# Changes to an antibody Fv against the rice RFC1 BRCT domain

The target was the BRCT domain of replication factor C subunit 1 from Oryza sativa subsp. japonica: GAPDCLTGLTFVISGTLDSLEREEATDLIKRYGGRVTGSISKKTNYLLADEDVGGVKSNKAKELGVPFLTEDGLFDMIRKSKPAKATVAKH

The starting binder was an antibody Fv: VH: QVQLVQSGAEVKKPGASVKVSCKASGYTFSYRKIHWVRQAPGQGLEWMGYIFSFFGETKYNEKFKGKATMTSDTSASTAYMELSSLRSDDTAVYYCARLSRARRGLSYWGQGTTVTVSS VL: DIVMTQSPSTLSASVGDRVTITCKASQSISSDLAWYQQKPGKAPKLLISDATYLQSGVPSRFSGSGSGTEFTLTISSLQPDDFATYFCQQELSLPWTFGQGTKLEIK

Folding the sequences together gives this model.
């Protein structure tokens, strides 16, 4: 996937993910240009969670219209992304 | 349904090498770590390491560094473990295994590959 | 490395018995412990994760307890299918380590 494919996106991690430890998921998101914050706001793009347990973060995400993203969904976003279009323009 | 299918039994002489394969199906191979676990005859289980194809990342138990080399072929959904400079005490069953969607525990196991090293 | 010590090494019991297998860790592993069952010639089967969480399809007569350094696996009423070797495993830190095993035999 493109090295900056998560640029401009802010994630909040909720609960236990299927494969990655919380720290690993945070490092993955940052590696591809994204941000991870501890609480949900209107600026949050995704709640990263593999289940909806009805906790504070889950309820706030629903209230603010923040979509849920599974771990596999995050991998899909990274794997299926393409290099920035500027690199194609003049080489 | 997740399946891990391993290559067949091997009989080798001391000093040789062997490459065990573990073909995965039922999930996106690169999205999960494949762990390797060995069991010598009549013995317990030893964690050897893992490969995480998404990053090309490997982690080895220090005990097996220099003995084992873990690789993968993502397009074939297959993990490999090569054992070099085989000795008689490398005789064991070698398993590949994967965590479930739940966070803890190795839920999916290959059937095991018996490697016998004898003169 | 975190050393996992199981007791007893061998346990003889009869169908219907309540049996308990103990696993001790050389340092606290919180609740990061799994239990496996293994029958001859077969791969291990995960029974319990996170010390107490019973895996799907595992009979309810199996239960796990403990935290920190001491853990138990209990079979409330032993059935013929339960004669096997049992292993505990810590998942707190790499390298992951297993107990030496407890062989449960028919009396």
């Amino acid at each position: 996937g493109a090295p900056d494919c998560l640029t401009g996106l802010t994630f909040v991690i909720s609960g236990t993910l299927d494969s990655l430890e919380r720290e690993e998921a945070t490092d993955l998101i940052k590696r591809y240009g994204g941000r991870v914050t501890g609480s949900i706001s209107k600026k949050t793009n995704y709640l990263l969670a593999d289940e909806d347990v009805g906790g504070v973060k889950s309820n706030k995400a629903k209230e603010l219209g923040v979509p849920f993203l599974t771990e596999d969904g995050l991998f899909d976003m990274i794997r299926k992304s393409k290099p920035a279009k500027a690199t194609v323009a003049k080489h | 349904q997740v399946q891990l299918v391993q290559s067949g039994a091997e009989v080798k002489k001391p000093g040789a090498s062997v490459k065990v394969s573990c073909k995965a199906s039922g999930y996106t191979f690169s999205y999960r770590k494949i762990h390797w676990v060995r069991q010598a005859p009549g013995q317990g289980l030893e964690w050897m390491g893992y490969i995480f194809s998404f990053f090309g990342e490997t982690k080895y138990n220090e005990k097996f560094k220099g003995k084992a080399t873990m690789t993968s072929d993502t397009s074939a959904s297959t993990a490999y473990m090569e054992l070099s400079s085989l000795r008689s005490d490398d005789t064991a069953v070698y398993y590949c295994a994967r965590l479930s969607r739940a966070r803890r525990g190795l839920s999916y196991w290959g059937q095991g590959t018996t490697v016998t090293v004898s003169s | 490395d975190i050393v996992m010590t199981q007791s007893p090494s061998t346990l003889s019991a009869s169908v219907g018995d309540r049996v308990t297998i103990t696993c001790k860790a050389s340092q606290s592993i919180s609740s990061d412990l799994a239990w496996y069952q293994q029958k001859p010639g077969k791969a291990p089967k995960l029974l319990i994760s996170d010390a107490t969480y019973l895996q799907s399809g595992v009979p309810s007569r199996f239960s796990g307890s403990g935290s920190g350094t001491e853990f138990t696996l209990t079979i409330s009423s032993l059935q013929p299918d339960d004669f096997a070797t049992y292993f505990c495993q810590q998942e707190l830190s790499l390298p992951w380590t297993f107990g030496q095993g407890t062989k449960l035999e028919i009396k």

Binder residues carry HC for the heavy chain or LC for the light chain, and residues without a prefix belong to the target. Numbering runs sequentially along each chain and follows no antibody scheme. Nothing was assayed; every structure and every effect on binding was a model's prediction.

The site combined target loop residues T16 to E21, D50 and E51 with helical residues E24, L28, R31, E71, D72, F75, D76, I78 and R79. It was largely acidic, with a hydrophobic patch formed by L20, L28, F75 and I78.

In the starting model, HC R32, HC K33, HC R101 and HC R103 formed salt bridges with the target's acids. HC F52, HC F54 and HC F55 covered the hydrophobic patch, and HC Y31 lay against the helix bearing F75.

## 1. HC R32->Q

On a quick pass, HC R32->Q seemed to hurt predicted binding badly. In the starting design, this CDR-H1 arginine formed salt bridges with target D18, E71 and D72 and rested against S19. With glutamine, the model could not place the binder reliably.

Glutamine can donate hydrogen bonds but has no charge to offset a cluster of carboxylates, which probably explained the loss. The starting design remained the running best.

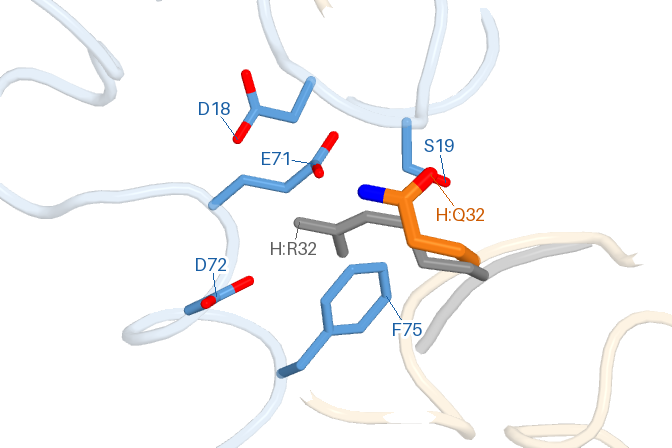
HC R32->Q near target D18, S19, E71 and D72, with the old side chain in gray, the new one in orange and target residues in blue. The close-ups each come from a single predicted structure, whose polar contacts are dashed; the text counts only contacts that most of the models share.

## 2. HC Y31->W + HC F55->P

HC Y31->W + HC F55->P, within CDR-H1 and CDR-H2, was predicted to disfavor binding. HC Y31 had lain against target D72, F75, D76 and R79, hydrogen bonding to D76 and R79, while HC F55 had covered L28 and R31. The variant gave no dependable structure of the complex.

Tryptophan may have been too bulky, or proline may have removed useful hydrophobic surface and bent its loop. The round could not separate these possibilities, and neither change was kept.

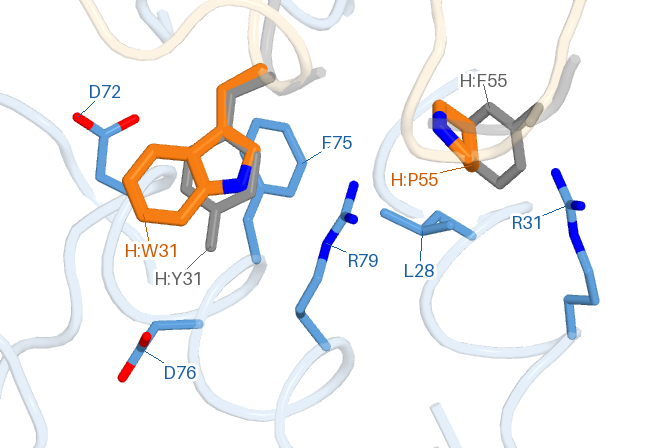
HC Y31->W + HC F55->P with target L28, R31, D72, F75, D76 and R79.

## 3. HC T28->Y

With HC T28->Y, the binder was expected to bind about as strongly as the running best. The CDR-H1 threonine had only grazed target R79, whereas tyrosine reached far enough to lie against it and form a hydrogen bond.

A contact at the rim of an interface competes with water and may repay little more than the cost of fixing the side chain in place. Threonine stayed.

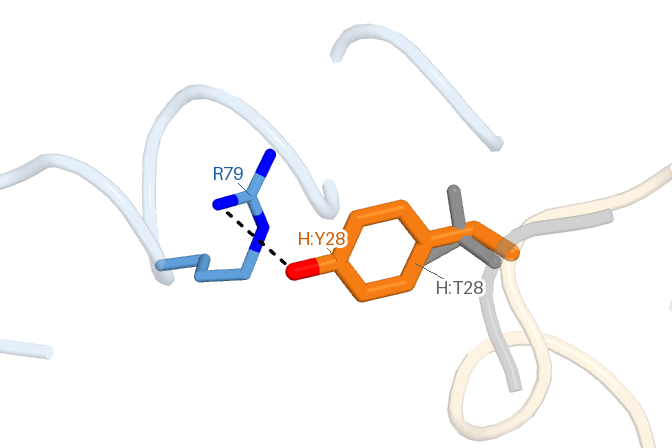
HC T28->Y beside target R79.

## 4. HC R32->L

A quick pass on HC R32->L predicted a large loss of binding. Leucine could not replace the arginine's salt bridges to target D18, E71 and D72, and no trustworthy binding mode emerged.

A polar and a hydrophobic replacement had now each fared badly as single changes. Both were neutral, which pointed to positive charge as the property that mattered here. The change was dropped.

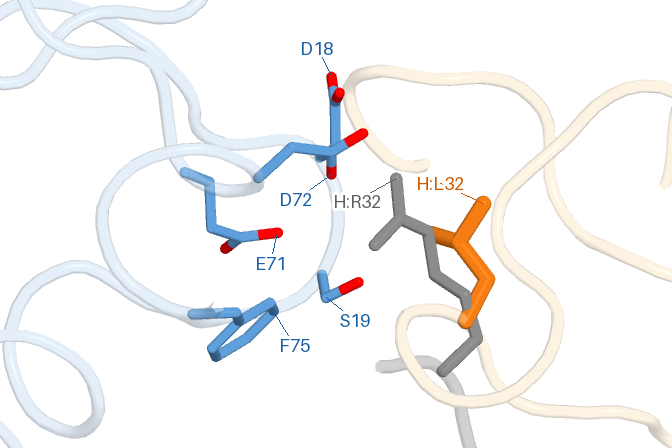
HC R32->L among target D18, S19, E71, D72 and F75.

## 5. HC K33->R

HC K33->R, within CDR-H1, favored binding in the model. Lysine had formed a salt bridge with target E24. Arginine kept it and added a hydrogen bond to the backbone of S19, although HC F52 lost its contact with F75.

The broad guanidinium group donates hydrogen bonds in several directions, so it plausibly helped by holding the helix acid and the neighboring loop together. This variant became the running best.

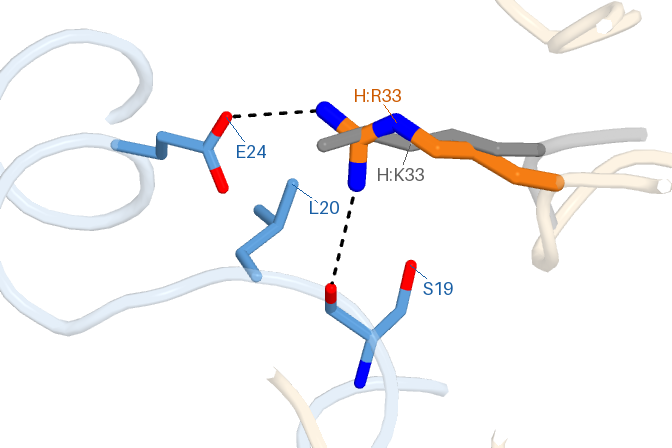
HC K33->R with target S19, L20 and E24.

## 6. HC Y31->N + HC A102->Q

After HC Y31->N + HC A102->Q, predicted binding was about as strong as before. Asparagine kept the main-chain hydrogen bond to target S19, touched F75 and hydrogen bonded to D72 and R79, but covered less of the helix than tyrosine. Nearby, HC S30 gained a hydrogen bond to R79.

In CDR-H3, HC A102 had bonded backbone to backbone with L17 and D18. Glutamine lost the L17 bond, bonded to D18 through both main chain and side chain, and reached T16 and E51. Gains and losses may have cancelled, and the pair was not carried forward.

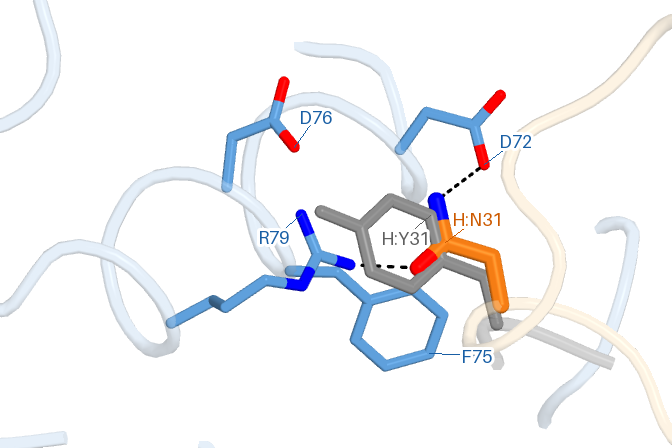
HC Y31->N against target D72, F75, D76 and R79.

## 7. HC R32->K + HC A102->I

On a quick pass, HC R32->K + HC A102->I seemed to help computed binding. Lysine retained the salt bridges to target D18 and D72 but gave up E71. Isoleucine kept a main-chain hydrogen bond to D18, lost the one to L17, and settled against T16 and E51. Next to it, HC R101 traded its contacts with T16 and E51 for a hydrogen bond to the backbone of D50.

Lysine apparently supplied enough charge, while the branched isoleucine may have filled space that alanine left open. Neither was tested alone, so the credit went to the pair, which entered the running best.

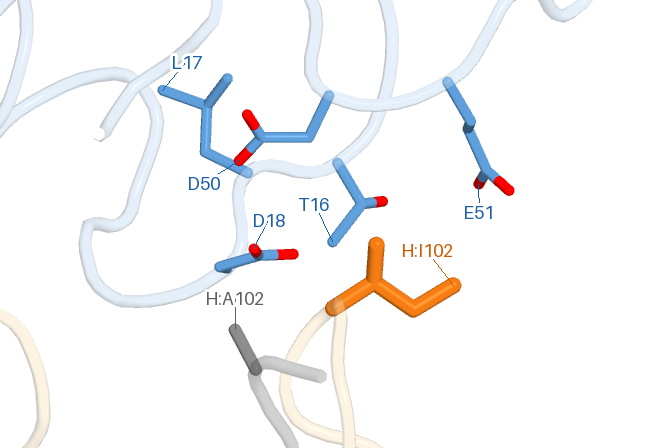
HC A102->I with target T16, L17, D18, D50 and E51, the old binder superimposed on the new pose.

## 8. HC R33->T + HC R103->N

Within the binding loops, HC R33->T + HC R103->N strongly disfavored modelled binding. HC R33 had linked target S19 and E24. HC R103, in CDR-H3, had stretched along D18, S19 and E21, hydrogen bonding to the backbones of L17 and L20 and pairing with the charge of E21.

The variant's placement was uncertain. Short, neutral side chains probably lacked both the reach and the charge for these roles, though each one's share was unknown. Both arginines stayed.

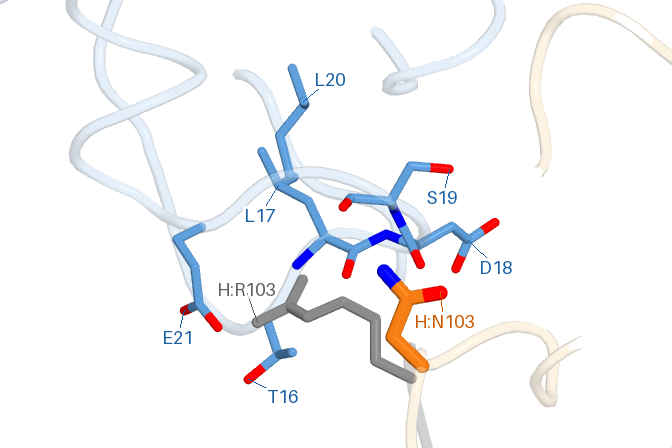
HC R103->N along target T16 to E21, with the variant superimposed on the earlier design's pose.

## 9. HC K32->Y + HC R33->Y

Given HC K32->Y + HC R33->Y, the binder was predicted to bind far less strongly. The pair removed the CDR-H1 charges that had engaged target D18, D72 and E24, and the model found no convincing way to dock the result.

A tyrosine hydroxyl can bond to a carboxylate but cannot balance its charge, and adjacent rings may also have crowded the loop around S19. The running best stood.

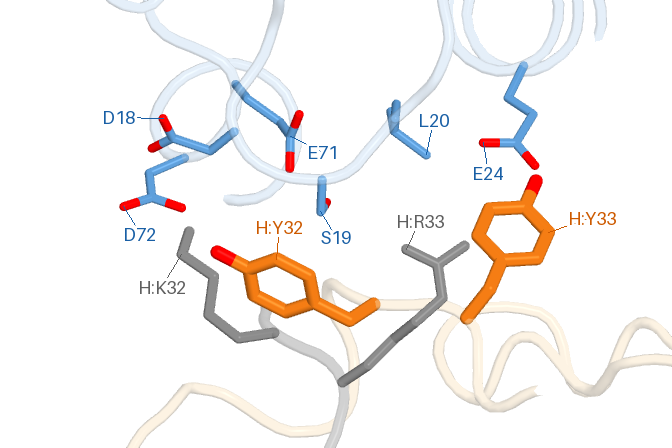
HC K32->Y + HC R33->Y with target D18, S19, L20, E24, E71 and D72.

## 10. HC Y31->D + HC F54->M

A quick pass on HC Y31->D + HC F54->M showed a steep fall in predicted binding. HC Y31 had covered the target helix from D72 to R79, and HC F54 had sat against F75 and I78. No reliable complex was obtained for the variant.

Aspartate would put a negative charge near D72 and D76. The similarly sized but neutral asparagine had been tolerated in round 6, so repulsion was a reasonable inference, although flexible methionine may also have been a poor substitute for the ring. Both changes were discarded.

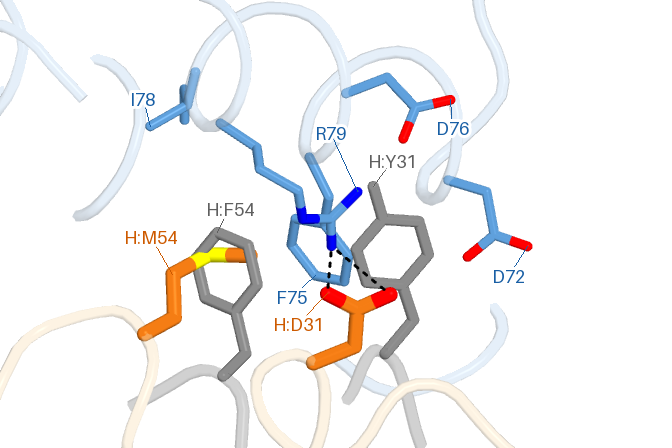
HC Y31->D + HC F54->M against target D72, F75, D76, I78 and R79.

## 11. HC Y31->R + HC K32->H

HC Y31->R + HC K32->H, both within CDR-H1, was computed to disfavor binding. Arginine formed salt bridges with target D72 and D76 and still touched F75, but came close to the like charge of R79. Histidine rested on D18 and S19 without lysine's salt bridges.

The binder shifted, bringing HC R98 and HC S100 to D18 while HC F54 lost I78 and HC F55 lost F75. The new polar contacts apparently did not make up for a mostly neutral histidine, the repulsion and the poorer hydrophobic cover. The pair was left behind.

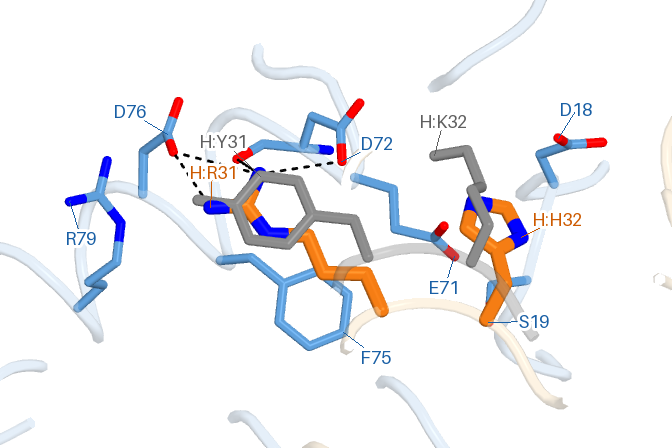
HC Y31->R + HC K32->H with target D18, S19, D72, F75, D76 and R79.

## 12. HC R33->F + HC R103->H

With HC R33->F + HC R103->H, expected binding was much weaker, and the model settled on no clear arrangement. Phenylalanine could not reproduce arginine's bonds to target S19 and E24. Histidine was probably too short and too weakly basic to span the loop backbone and pair with E21.

As in round 8, replacing these arginines together was costly, with rings faring no better than small polar groups. The running best was unchanged.

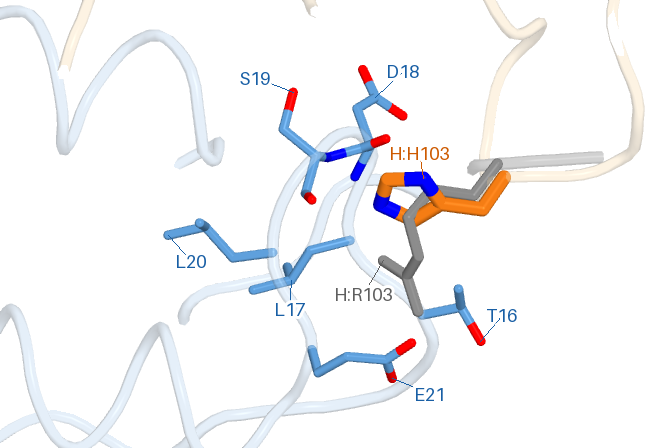
HC R103->H beside target T16 to E21, with the variant overlaid on the earlier design's pose.

## 13. HC Y31->P + HC R103->G

On a quick pass, HC Y31->P + HC R103->G seemed to hurt modelled binding severely. The variant's contacts could not be assigned with confidence.

Proline lacks a backbone NH and restricts loop shape, so it may have disturbed the main-chain bond to target S19 as well as uncovering the F75 helix. Glycine left no side chain to follow the loop from L17 to E21. Either loss could have dominated, and neither change was kept.

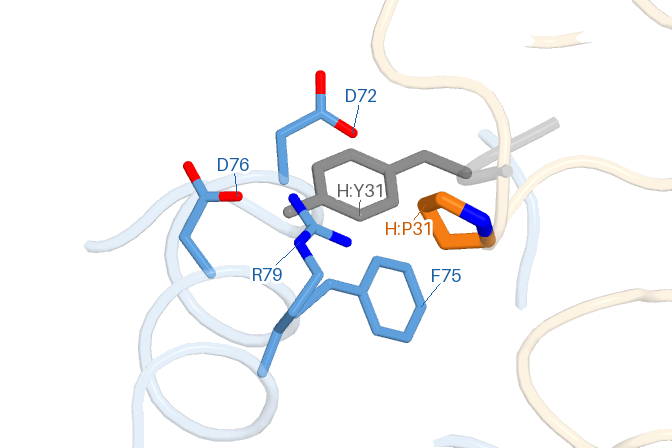
HC Y31->P facing target D72, F75, D76 and R79.

## 14. HC Y31->F

HC Y31->F, within CDR-H1, had a roughly neutral influence on predicted binding. Phenylalanine preserved the main-chain bond to target S19 and the ring contacts with D72, F75, D76 and R79, but lost the hydrogen bonds to D76 and R79. At D18, HC R98 and HC S100 gained bonds as HC R101 lost its salt bridge.

This single change suggested that the hydroxyl added little overall, or that the rearrangement compensated for it. Tyrosine was retained.

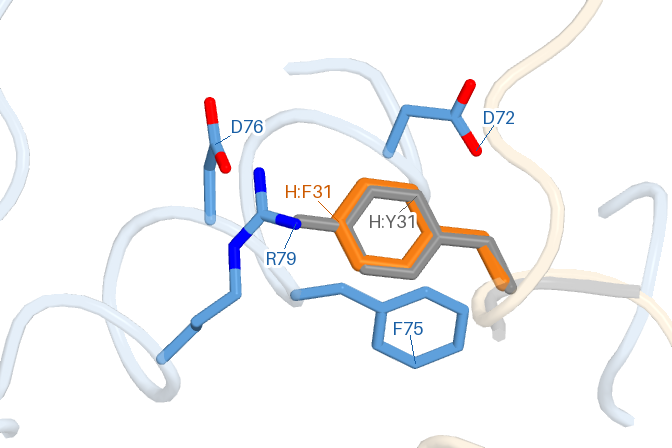
HC Y31->F alongside target D72, F75, D76 and R79.

## 15. HC G56->D + HC I102->P

Changed by HC G56->D + HC I102->P, the binder was predicted to bind about equally well. HC position 56, in CDR-H2, made no lasting target contact with either residue. Proline lay against target S19, L20 and E21 in place of isoleucine's T16 and E51, and the main-chain bond to D18 disappeared.

HC K32 lost its salt bridge to D18, while HC R101 gained one to E51. The interface appeared to exchange one set of contacts for a comparable one, and the running best stayed.

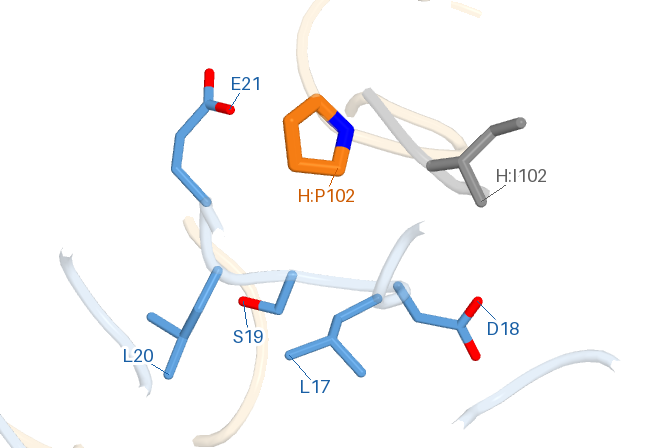
HC I102->P with target L17 to E21, the old binder overlaid on the new pose.

## 16. HC S107->G + LC E91->S

A quick pass on HC S107->G + LC E91->S predicted improved binding. Neither position, in CDR-H3 and CDR-L3 respectively, touched the target consistently before or after, so contacts did not explain the gain.

Removing a glutamate may have suited the acidic site at long range, and glycine may have eased the shape of CDR-H3, but both ideas were conjecture. The pair joined the running best.

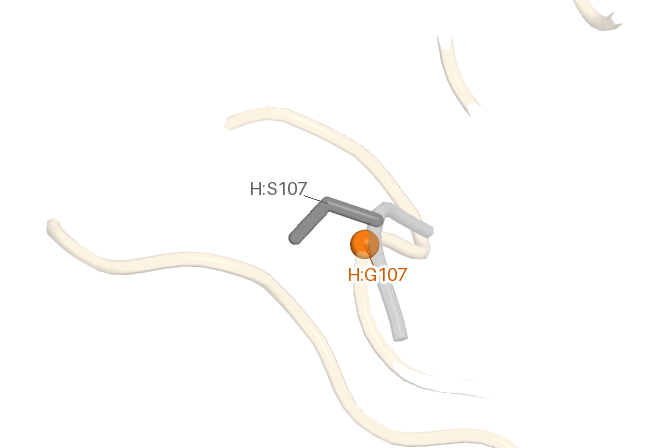
HC S107->G, with no target residue near enough to be drawn.

## 17. HC K32->I + HC F54->G

Within the binding region, HC K32->I + HC F54->G heavily disfavored computed binding. Isoleucine could not form lysine's salt bridges with target D18 and D72, and glycine removed the ring that had covered F75 and I78. The model offered no credible bound structure.

The result fitted the earlier losses with neutral residues at HC position 32, though the missing ring may have contributed too. Neither change was adopted.

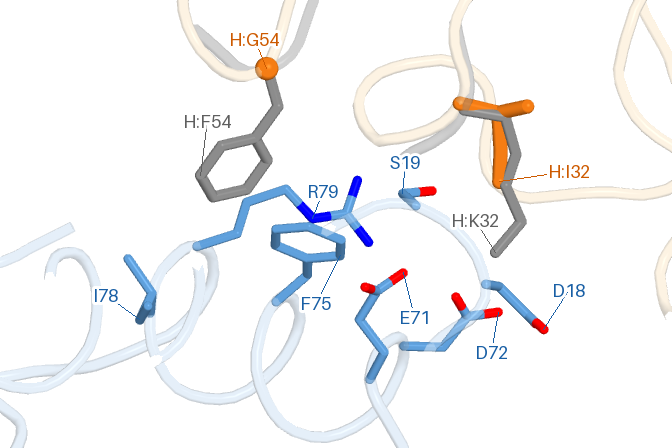
HC K32->I + HC F54->G near target D18, D72, F75 and I78, with the variant superimposed on the earlier design's pose.

## The final design

The best design overall came from round 16 and carried HC R32->K + HC K33->R + HC A102->I + HC S107->G + LC E91->S. Its predicted binding was far better than that of the start, and its interface was modelled with moderate confidence.

Final sequence: VH: QVQLVQSGAEVKKPGASVKVSCKASGYTFSYKRIHWVRQAPGQGLEWMGYIFSFFGETKYNEKFKGKATMTSDTSASTAYMELSSLRSDDTAVYYCARLSRIRRGLGYWGQGTTVTVSS VL: DIVMTQSPSTLSASVGDRVTITCKASQSISSDLAWYQQKPGKAPKLLISDATYLQSGVPSRFSGSGSGTEFTLTISSLQPDDFATYFCQQSLSLPWTFGQGTKLEIK

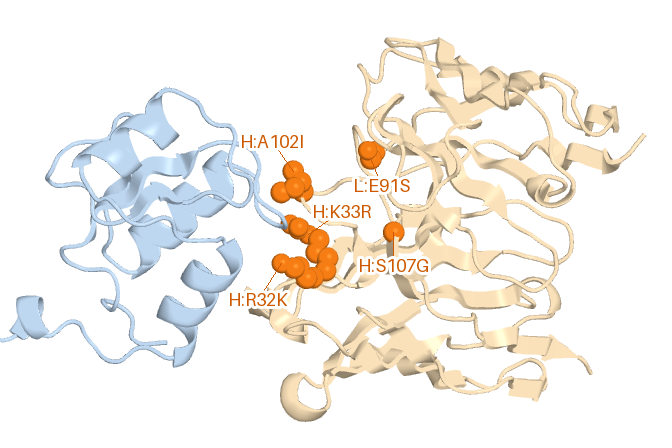
The whole final complex, with the target in pale blue, the binder in pale orange and side chains that differ from the start as orange spheres.

## What this target wants from a binder

The predictions favored long, positive side chains facing the target's acids. The clearest case was HC position 32, where lysine or arginine met D18 and D72. At HC position 33, arginine outperformed lysine, engaging the S19 backbone as well as E24. HC R103 followed the loop to E21 and also looked important, though it was never changed alone. HC R101 paired with D18 but went untested.

Around these charges, the favored design placed HC F52, HC F54 and HC F55 on the hydrophobic patch and HC I102 against T16, D50 and E51. HC position 31 accepted tyrosine or phenylalanine against the F75 helix. In paired changes, asparagine was tolerated there, as were glutamine and proline at HC position 102. Away from the contacts, HC G107 and LC S91 were favored together.

The predictions argued against a neutral residue at HC position 32 and against replacing HC R33 and HC R103 together. On the less certain evidence of paired changes, they also argued against a charged residue, tryptophan or proline at HC position 31, and against removing the rings of HC F54 or HC F55.